# Antibody Fv edits against a Butyrivibrio nucleotidyltransferase domain protein

The target is a polymerase beta nucleotidyltransferase domain-containing protein from Butyrivibrio.

Target sequence: MMIATKYSIKEIKDMVRSLVEKYSADGAVIFGSYARGDATEDSDIDVMIIGGQYFDPTDVFCIADELYDISGKQVDVYEEREIDRNSEFFRNILKDGVKV

Starting heavy (HC) and light (LC) chains, each numbered sequentially: VH: EVKLHQSGAELVNPGASVKISCKAPGYFSKSKSMEWVKQRPGHGLEWIGEINTYSGKTNYNEKFKDKATFTADTSSNTAYMQLSSLTSDDSAVYYCAKMTNDYWGQGTTVTVSS VL: DIELTQSPSSMYASLGERVTITCKASQDLIYYLNWFQQKPGKSPKTLIYHAMILNDGVPSRFSGSGSGQDYSLIISSLEFEDMGIYYCLQGRKTTKTFGGGTKLELK

In silico complex, binder last:
């Protein structure tokens, strides 16, 4: 059972920042409802990892698992190279995204 | 919080070498890159290259590959850039940085006399 | 290498004015463009990542726009603290390159 909890954007940033450091990514961008400021207690956490030259892309799965464990929420975690930069999905990340 | 700390200003003769340090105590935990940037008066910013501070792998801007050499010492959490065969064109402020995290050193001024 | 051309190279503006600084690339950047601010006597500071995403702590009066080869930094209402030099940086290629900079001075 997922815990119905609404985090602040600062709390989400702190969780994500710790994982960025642990997995040696260059950074991250939070998007979706938490980034827009319209999250509810049931909202997922949506994150794009800026992996950089030395990041192992398969670590996205580990980041997702740990973020789920820390937050108790469903998470969607992507590495930026997975995303088609010509897609509407990517444009929405740019529009709403918050740098961690 | 803790920022990148660079070594002090250098006044050097043409043809000499200089080694700039960049201390990053809490930053050096894992395979993080450190970038180096040159700023000459009136010429703006130039990206010199980067080093993976864990593995030691480097990536140099071709313009600087024969000028700059990067190293890192994980035991002291310090990155280094050595500039060789100095000329007046090398007189500049040099920064270490991790730009995606908005971490910048305070800059090191190198002045090549004559 | 990808060349970046910033315009203007310098400008004067009044408090409260809308300021636009442009960056043209020699190739499509696919949003691999960042904006930096450097205030007098200080190190550079990242303002905008991926052409449009404000870095943490950057005031909402700053915004980025553009696509392809043409990008802009916009200050909706200029404030005294915004004086300085602004740089774009492309990260599409392994070798990163900066634009020539735009010096912004208050009237």
């Amino acid at each position: 059972m997922m815990i119905a909890t609404k985090y602040s954007i600062k709390e989400i940033k702190d969780m994500v920042r710790s994982l960025v450091e642990k997995y040696s990514a260059d950074g991250a961008v939070i998007f979706g409802s938490y980034a827009r400021g319209d999250a509810t207690e049931d909202s997922d956490i949506d994150v794009m990892i800026i992996g950089g030259q030395y990041f192992d892309p398969t670590d996205v799965f580990c980041i997702a698992d740990e973020l789920y464990d820390i937050s108790g929420k469903q998470v969607d975690v992507y590495e930026e190279r997975e995303i088609d930069r010509n897609s509407e999905f990517f444009r929405n990340i740019l529009k709403d995204g918050v740098k961690v | 919080e803790v920022k990148l700390h660079q070594s002090g200003a250098e006044l050097v003769n043409p043809g000499a070498s200089v080694k700039i340090s960049c201390k990053a105590p809490g930053y050096f935990s894992k395979s993080k890159s450190m970038e180096w940037v040159k700023q000459r008066p009136g010429h703006g910013l130039e990206w010199i290259g980067e080093i993976n501070t864990y593995s030691g792998k480097t990536n140099y801007n071709e313009k600087f590959k024969d000028k700059a050499t990067f190293t890192a010492d994980t035991s002291s959490n310090t990155a280094y850039m050595q500039l060789s065969s100095l000329t007046s064109d090398d007189s500049a402020v040099y920064y270490c940085a991790k730009m995606t995290n908005d971490y910048w050193g305070q800059g090191t001024t190198v002045t090549v006399s004559s | 290498d990808i060349e970046l051309t910033q315009s203007p190279s310098s400008m004067y503006a009044s408090l409260g004015e809308r300021v636009t600084i442009t960056c043209k690339a020699s190739q499509d950047l696919i949003y691999y463009l960042n904006w930096f601010q450097q205030k007098p006597g200080k190190s550079p500071k990242t303002l905008i990542y991926h052409a449009m995403i404000l870095n943490d702590g950057v005031p909402s009066r700053f915004s980025g726009s553009g696509s392809g080869q043409d990008y802009s930094l916009i200050i909706s209402s200029l404030e005294f603290e915004d004086m300085g030099i602004y740089y774009c940086l492309q990260g599409r290629k392994t070798t990163k390159t900066f634009g020539g900079g735009t010096k912004l001075e208050l009237k």

All structures and binding effects described here are computed predictions, not measurements.

## Heavy-chain loops near target D26 and Y54

Relative to the starting design, HC S31->V with HC N101->R is predicted to strongly disfavor complex formation. Originally, HC S31 in CDR-H1 grazes target S24 and Y54, while HC N101 in CDR-H3 hydrogen-bonds to the backbone of target D26. The mutant has no reliable placement on the target, so neither edit can be singled out.

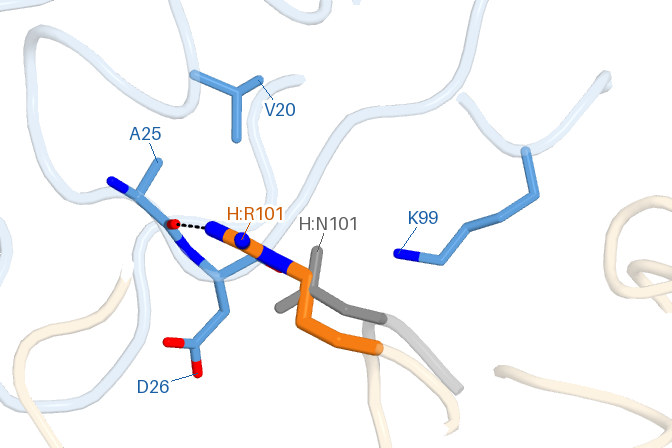
HC N101->R beside target V20, A25, D26 and K99, with the old side chain gray, the new one orange and target residues blue. Here and below, any dashes link polar atoms that lie close in one sampled model; the description keeps to bonds found in a majority of the models.

Judged against the starting design, the mutant with HC Y27->D and HC S33->P has a far looser predicted hold. HC Y27 has no lasting target contact, whereas HC S33 rests against target Y54. Proline may distort CDR-H1, or losing the tyrosine may unsettle it, but the model gives no dependable complex to distinguish these possibilities.

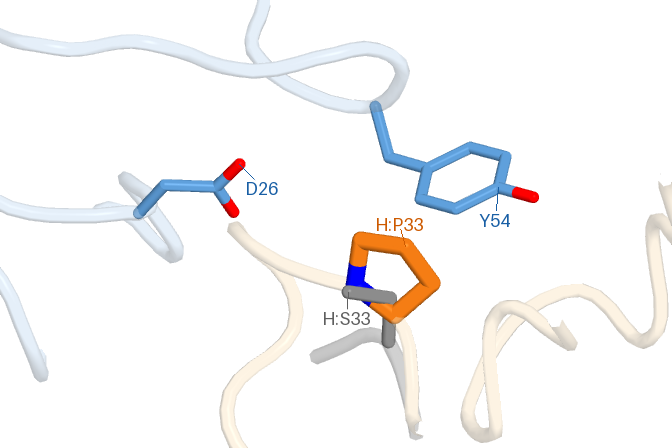
HC S33->P, laid onto the earlier design's pose, with target D26 and Y54.

Once HC K32->S and HC N101->F are made, the modelled interaction is strengthened, and both edits are carried forward. HC position 32 only trades a faint contact with target A25 for one with S24. HC F101 replaces the backbone hydrogen bond with packing against target V20 and D26. HC T100 also settles against target D26, while HC K98 loses its salt bridge to it. Covering the nonpolar helix residue V20 may outweigh the lost polar contacts.

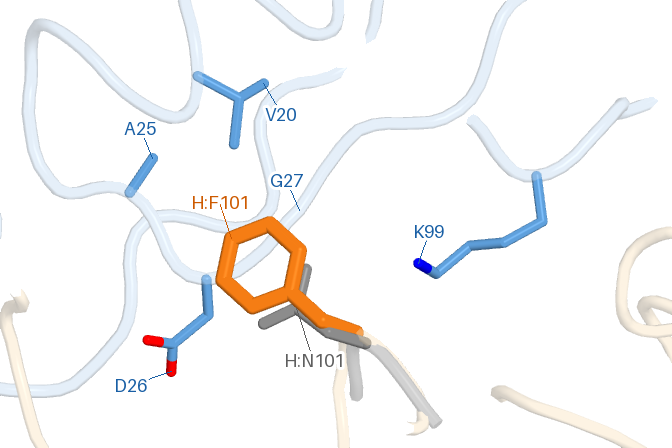
HC N101->F with target V20, A25, D26, G27 and K99.

## The light chain along target R85, L94 and K99

Upon HC F28->R, LC Y49->E and LC I53->Y, the complex is predicted to form far less readily than with the best design so far. HC F28 has no persistent target contact, but framework residue LC Y49 lies against target K99, and LC I53 in CDR-L2 sits among target V29, L94 and K99. Tyrosine may be too bulky there, although the mutant's uncertain placement leaves this unresolved.

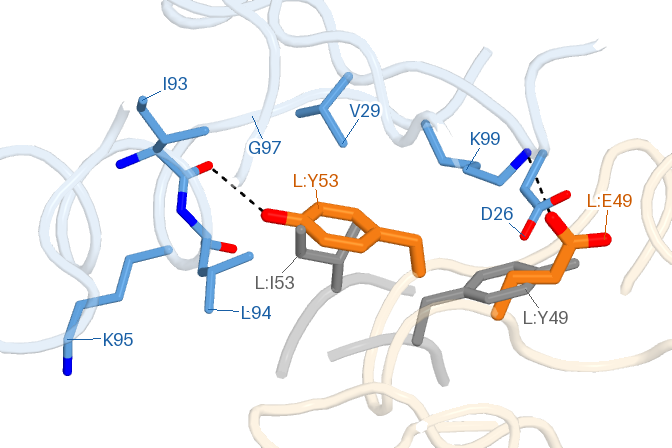
LC I53->Y and LC Y49->E with target D26, V29, L94 and K99.

Introducing HC K30->L, LC M52->L and LC L54->Y is expected to lower binding. HC position 30 loses a marginal contact with target S24, LC position 52 still meets target L94, and LC position 54 still only brushes target K99. HC S31 gains a hydrogen bond to the target E21 backbone, while LC H50 stops packing against target I50. These shifts identify no single cause.

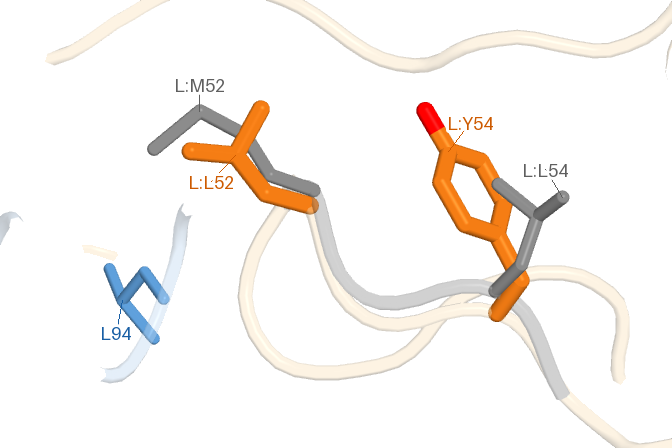
LC M52->L and LC L54->Y with target L94.

Carrying HC S33->Y and LC Y49->E, the binder forms a weaker predicted interaction than the best design so far. HC position 33 exchanges a slight contact with target Y54 for packing and a hydrogen bond with Q53. LC E49 stays against target K99 and adds a salt bridge. However, HC T100 loses its hydrogen bond to the target D26 backbone, a loss the new polar contacts may not repay.

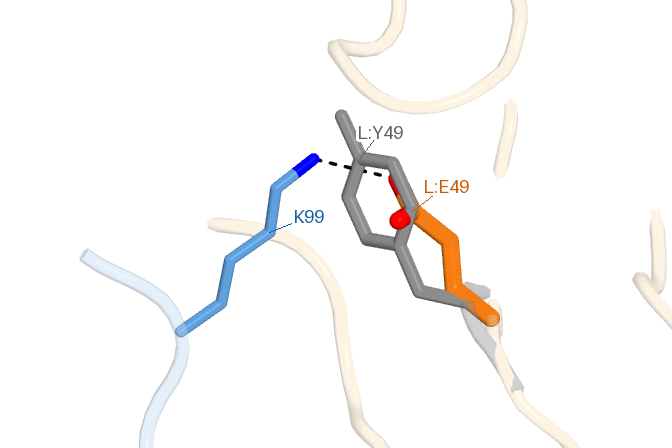
LC Y49->E with target K99.

Relative to the best design so far, LC Y32->E with LC I53->V is predicted to favor complex formation, and both edits are kept. In CDR-L1, LC E32 converts a hydrogen bond with target R85 into a salt bridge, though it lies near the like-charged target E80. The smaller LC V53 retains target V29, L94 and K99 and adds V98. Charge pairing, a closer fit or both could explain the gain.

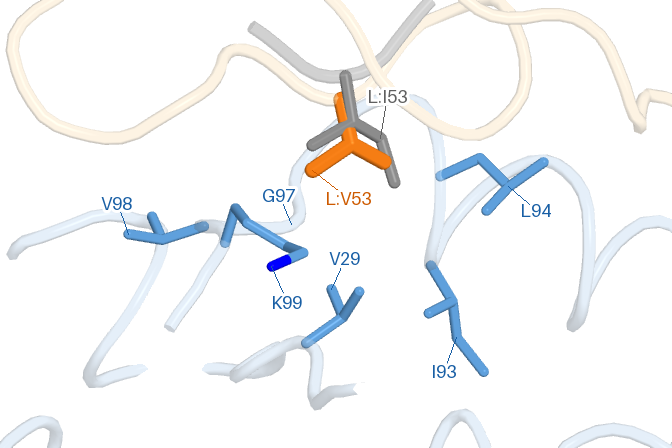
LC I53->V with target V29, L94, V98 and K99.

## Contacts around target Y54, K99, D26 and F90

Judged against the best design so far, the HC S55->N mutant's predicted hold is neither firmer nor looser, and the edit is not kept. This CDR-H2 position goes from no stable contact to grazing target Y54, probably too little to matter.

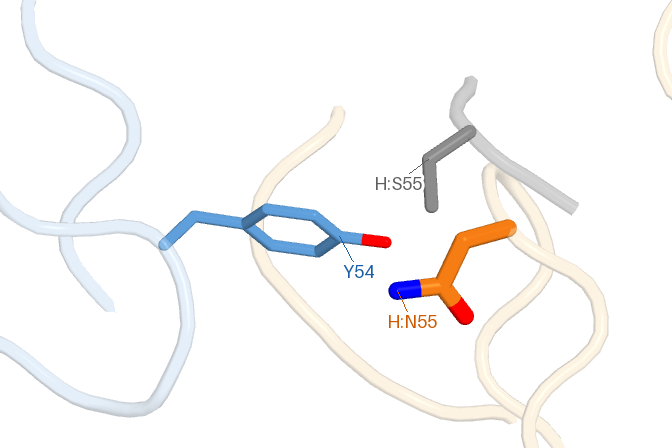
HC S55->N with target Y54.

Once LC N55->D is made, the modelled interaction is undermined. This CDR-L2 asparagine only skims target K99, whereas aspartate forms a salt bridge with it. The contacts do not explain the decline, though an exposed ion pair often gains little in competition with water.

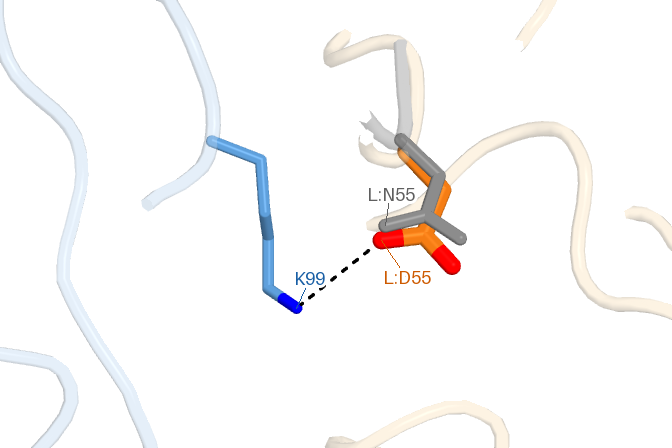
LC N55->D with target K99.

Upon HC E50->D, the complex is predicted to form about as readily, so the best design so far stands. The glutamate only brushes target Q53, while the shorter aspartate packs against and hydrogen-bonds to target Y54. HC S33, K57 and N59 also gain contacts with that tyrosine, yet this richer network brings no evident benefit.

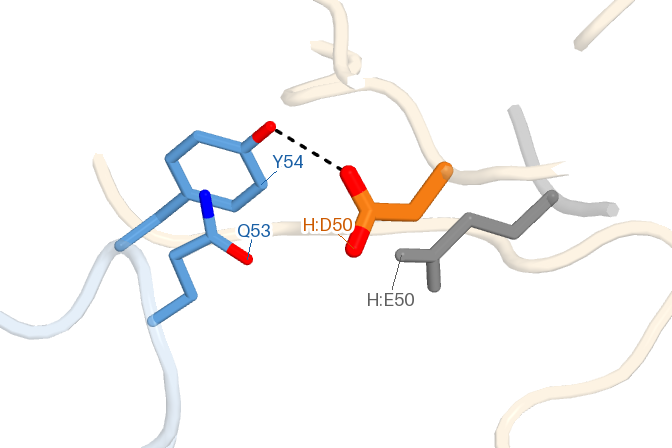
HC E50->D with target Q53 and Y54.

Introducing HC T100->P is expected to lower binding sharply. The threonine packs against target D26, hydrogen-bonds to its backbone, and bonds to target K99 through its own backbone. Proline lacks both a hydroxyl and a backbone NH, and it restricts loop shape. This plausibly explains why the mutant finds no convincing position on the target.

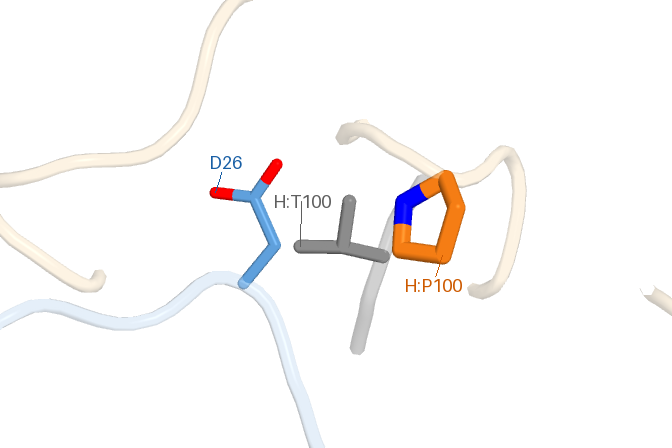
HC T100->P with target D26.

Carrying HC F28->N, HC S32->A and LC Y31->F, the binder forms a weaker predicted interaction than the best design so far. HC position 28 loses a faint contact with target E21, and HC position 32 remains at the fringe of target D26. LC F31 keeps the tyrosine's packing against target F90 and L94 and adds R91, while HC S31 gains target S24 and A25. These largely added contacts leave the result unexplained.

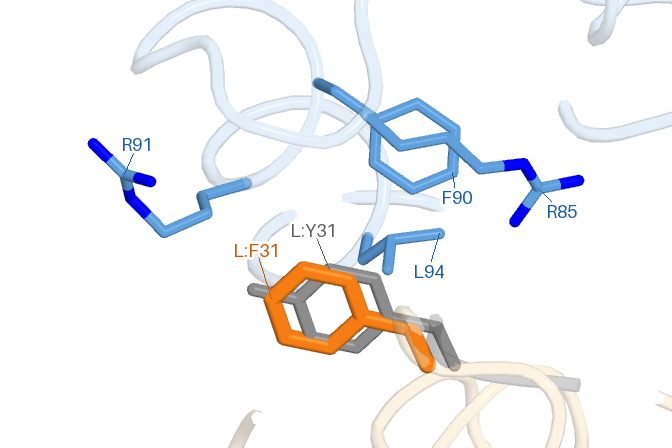
LC Y31->F with target R85, F90, R91 and L94.

Relative to the best design so far, LC N55->Q is predicted to disfavor complex formation. Both amides make only marginal contact with target K99, and the mutant adds packing of HC K57 against target Y54 and LC Y49 against target I50. Since aspartate also fares worse here, asparagine may suit the loop's own structure.

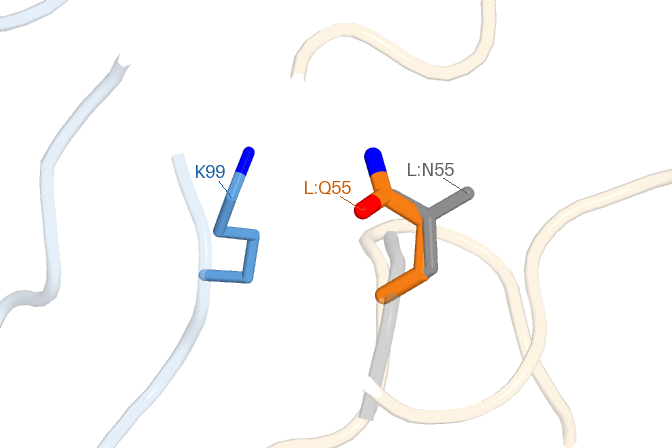
LC N55->Q with target K99.

Judged against the best design so far, the HC N52->V mutant's predicted hold is looser. Both side chains lie against target Y54, so the contacts offer no explanation. A branched, nonpolar residue may fit this part of CDR-H2 less well.

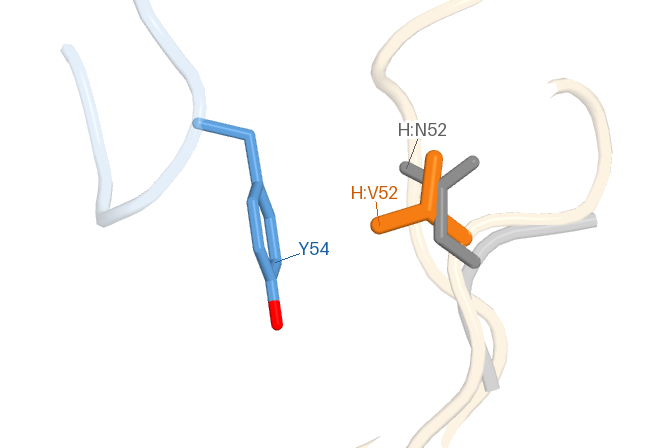
HC N52->V with target Y54.

## CDR-L2 and CDR-H3 at the target's helices and C-terminus

Once HC F101->V, LC H50->I and LC D56->L are made, the modelled interaction is strengthened, and all are carried forward. HC position 101 shifts from target V20 to R17. LC I50 keeps target L94 but gives up the histidine's contact with target I50 and hydrogen bond to E80. LC L56 trades a salt bridge with target K13 for packing against target I9, K13, V98 and V100, plus a backbone-to-backbone hydrogen bond with K99. LC V53 also reaches target G97, while LC E32 loses packing against target R85. Leucine plausibly suits this largely nonpolar patch better than aspartate.

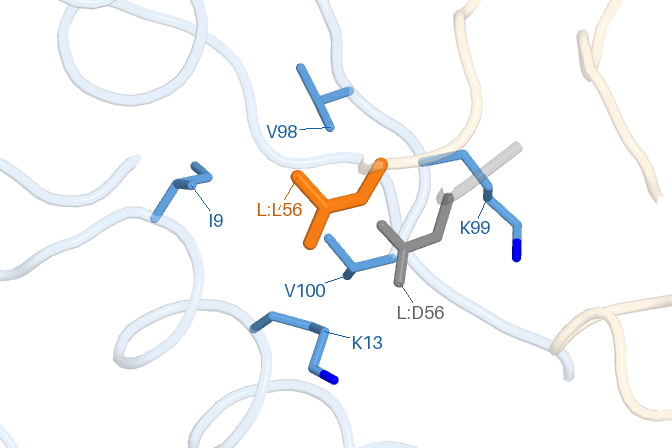
LC D56->L with target I9, K13, V98, K99 and V100.

Upon LC I50->H, LC V53->I and LC L56->D, the complex is predicted to form far less readily. These reversions restore the hydrogen bond from LC H50 to target E80 and give LC D56 salt bridges with target K13 and R17. However, the leucine's contacts disappear, and LC position 53 loses target G97 and V98. HC T100 also loses its hydrogen bonds, and HC V101 leaves target R17, suggesting that the disturbance spreads to the heavy chain.

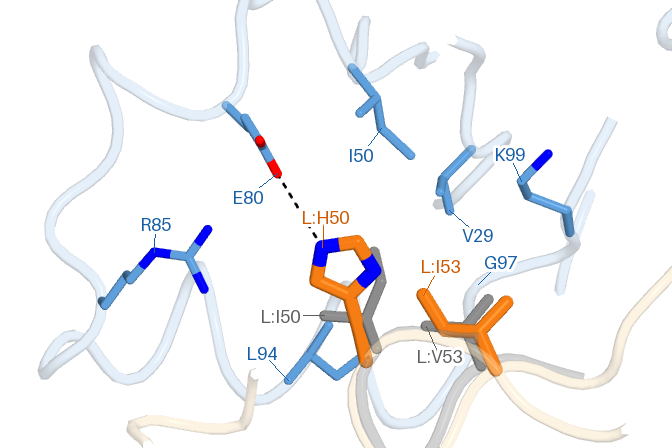
LC V53->I and LC I50->H with target V29, I50, E80, L94, G97 and K99.

Introducing LC I50->H alone is expected to lower binding greatly. The isoleucine rests against target L94, whereas the mutant cannot be placed with confidence. A compact nonpolar side chain appears to matter here, although earlier designs accommodate histidine, so the preference probably depends on the other edits present.

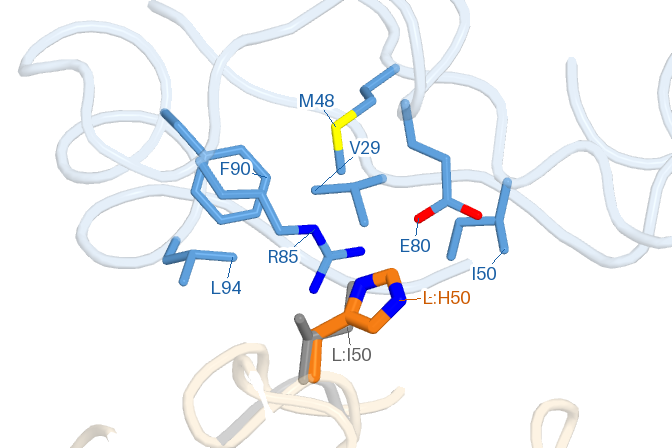
LC I50->H, laid onto the earlier design's pose, with target V29, I50, E80, F90 and L94.

Carrying HC V101->F, the binder forms a stronger predicted interaction than the best design so far, and the edit is kept. Valine packs only against target R17, while phenylalanine spans target R17, V20 and D26. The ring probably covers this surface more fully, suggesting that the earlier gain alongside HC F101->V comes from the light-chain edits.

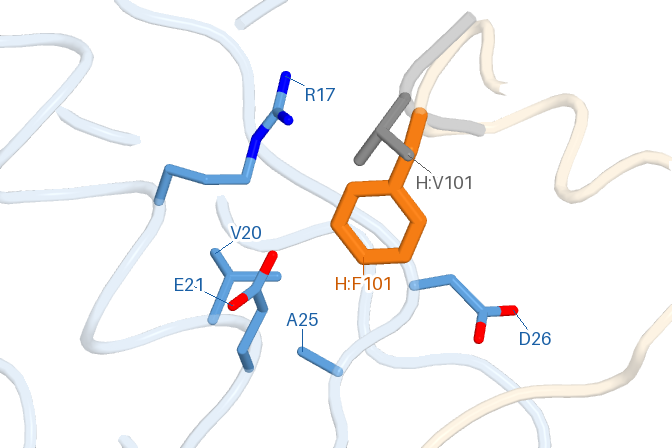
HC V101->F with target R17, V20 and D26.

## Design and target preferences

This last mutant is the best overall, with a confidently modelled interface and far better predicted binding than the start. It carries HC K32->S, HC N101->F, LC Y32->E, LC H50->I, LC I53->V and LC D56->L.

Final sequences: VH: EVKLHQSGAELVNPGASVKISCKAPGYFSKSSSMEWVKQRPGHGLEWIGEINTYSGKTNYNEKFKDKATFTADTSSNTAYMQLSSLTSDDSAVYYCAKMTFDYWGQGTTVTVSS VL: DIELTQSPSSMYASLGERVTITCKASQDLIYELNWFQQKPGKSPKTLIYIAMVLNLGVPSRFSGSGSGQDYSLIISSLEFEDMGIYYCLQGRKTTKTFGGGTKLELK

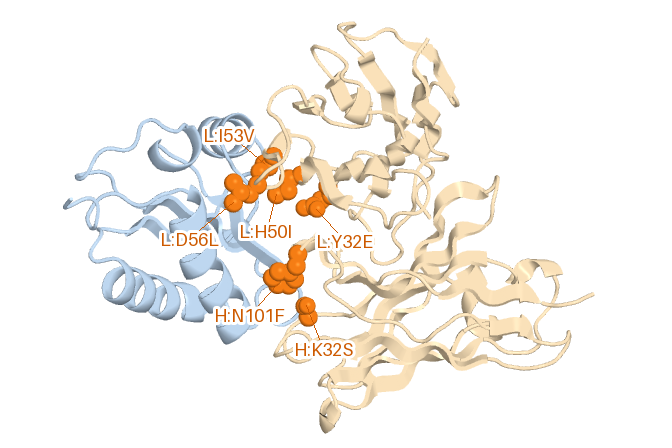
The whole final complex, with the target pale blue, the binder pale orange and side chains that differ from the start as orange spheres.

The predictions favor a nonpolar CDR-L2: isoleucine at LC 50 against target L94, a small valine at LC 53 among target V29, L94 and V98, and leucine at LC 56 against target I9, V98 and V100. The backbones of LC L54 and L56 hydrogen-bond with target K99. In CDR-H3, the predictions favor threonine at HC 100 for its bonds to target D26 and K99, and an aromatic ring at HC 101 across target R17, V20 and D26. In CDR-L1, the favored design places LC Y31 against target F90 and L94, and pairs LC E32 with target R85. Of these residues, single edits directly support HC T100, HC F101 and LC I50.

The predictions argue against proline at HC 100, histidine at LC 50 in the final setting, valine at HC 52, and aspartate or glutamine at LC 55. Neither added salt bridges to target K99 nor extra contacts around target Y54 and Q53 bring a predicted gain in the mutants tried. Overall, the models favor well-fitted nonpolar packing supported by backbone hydrogen bonds.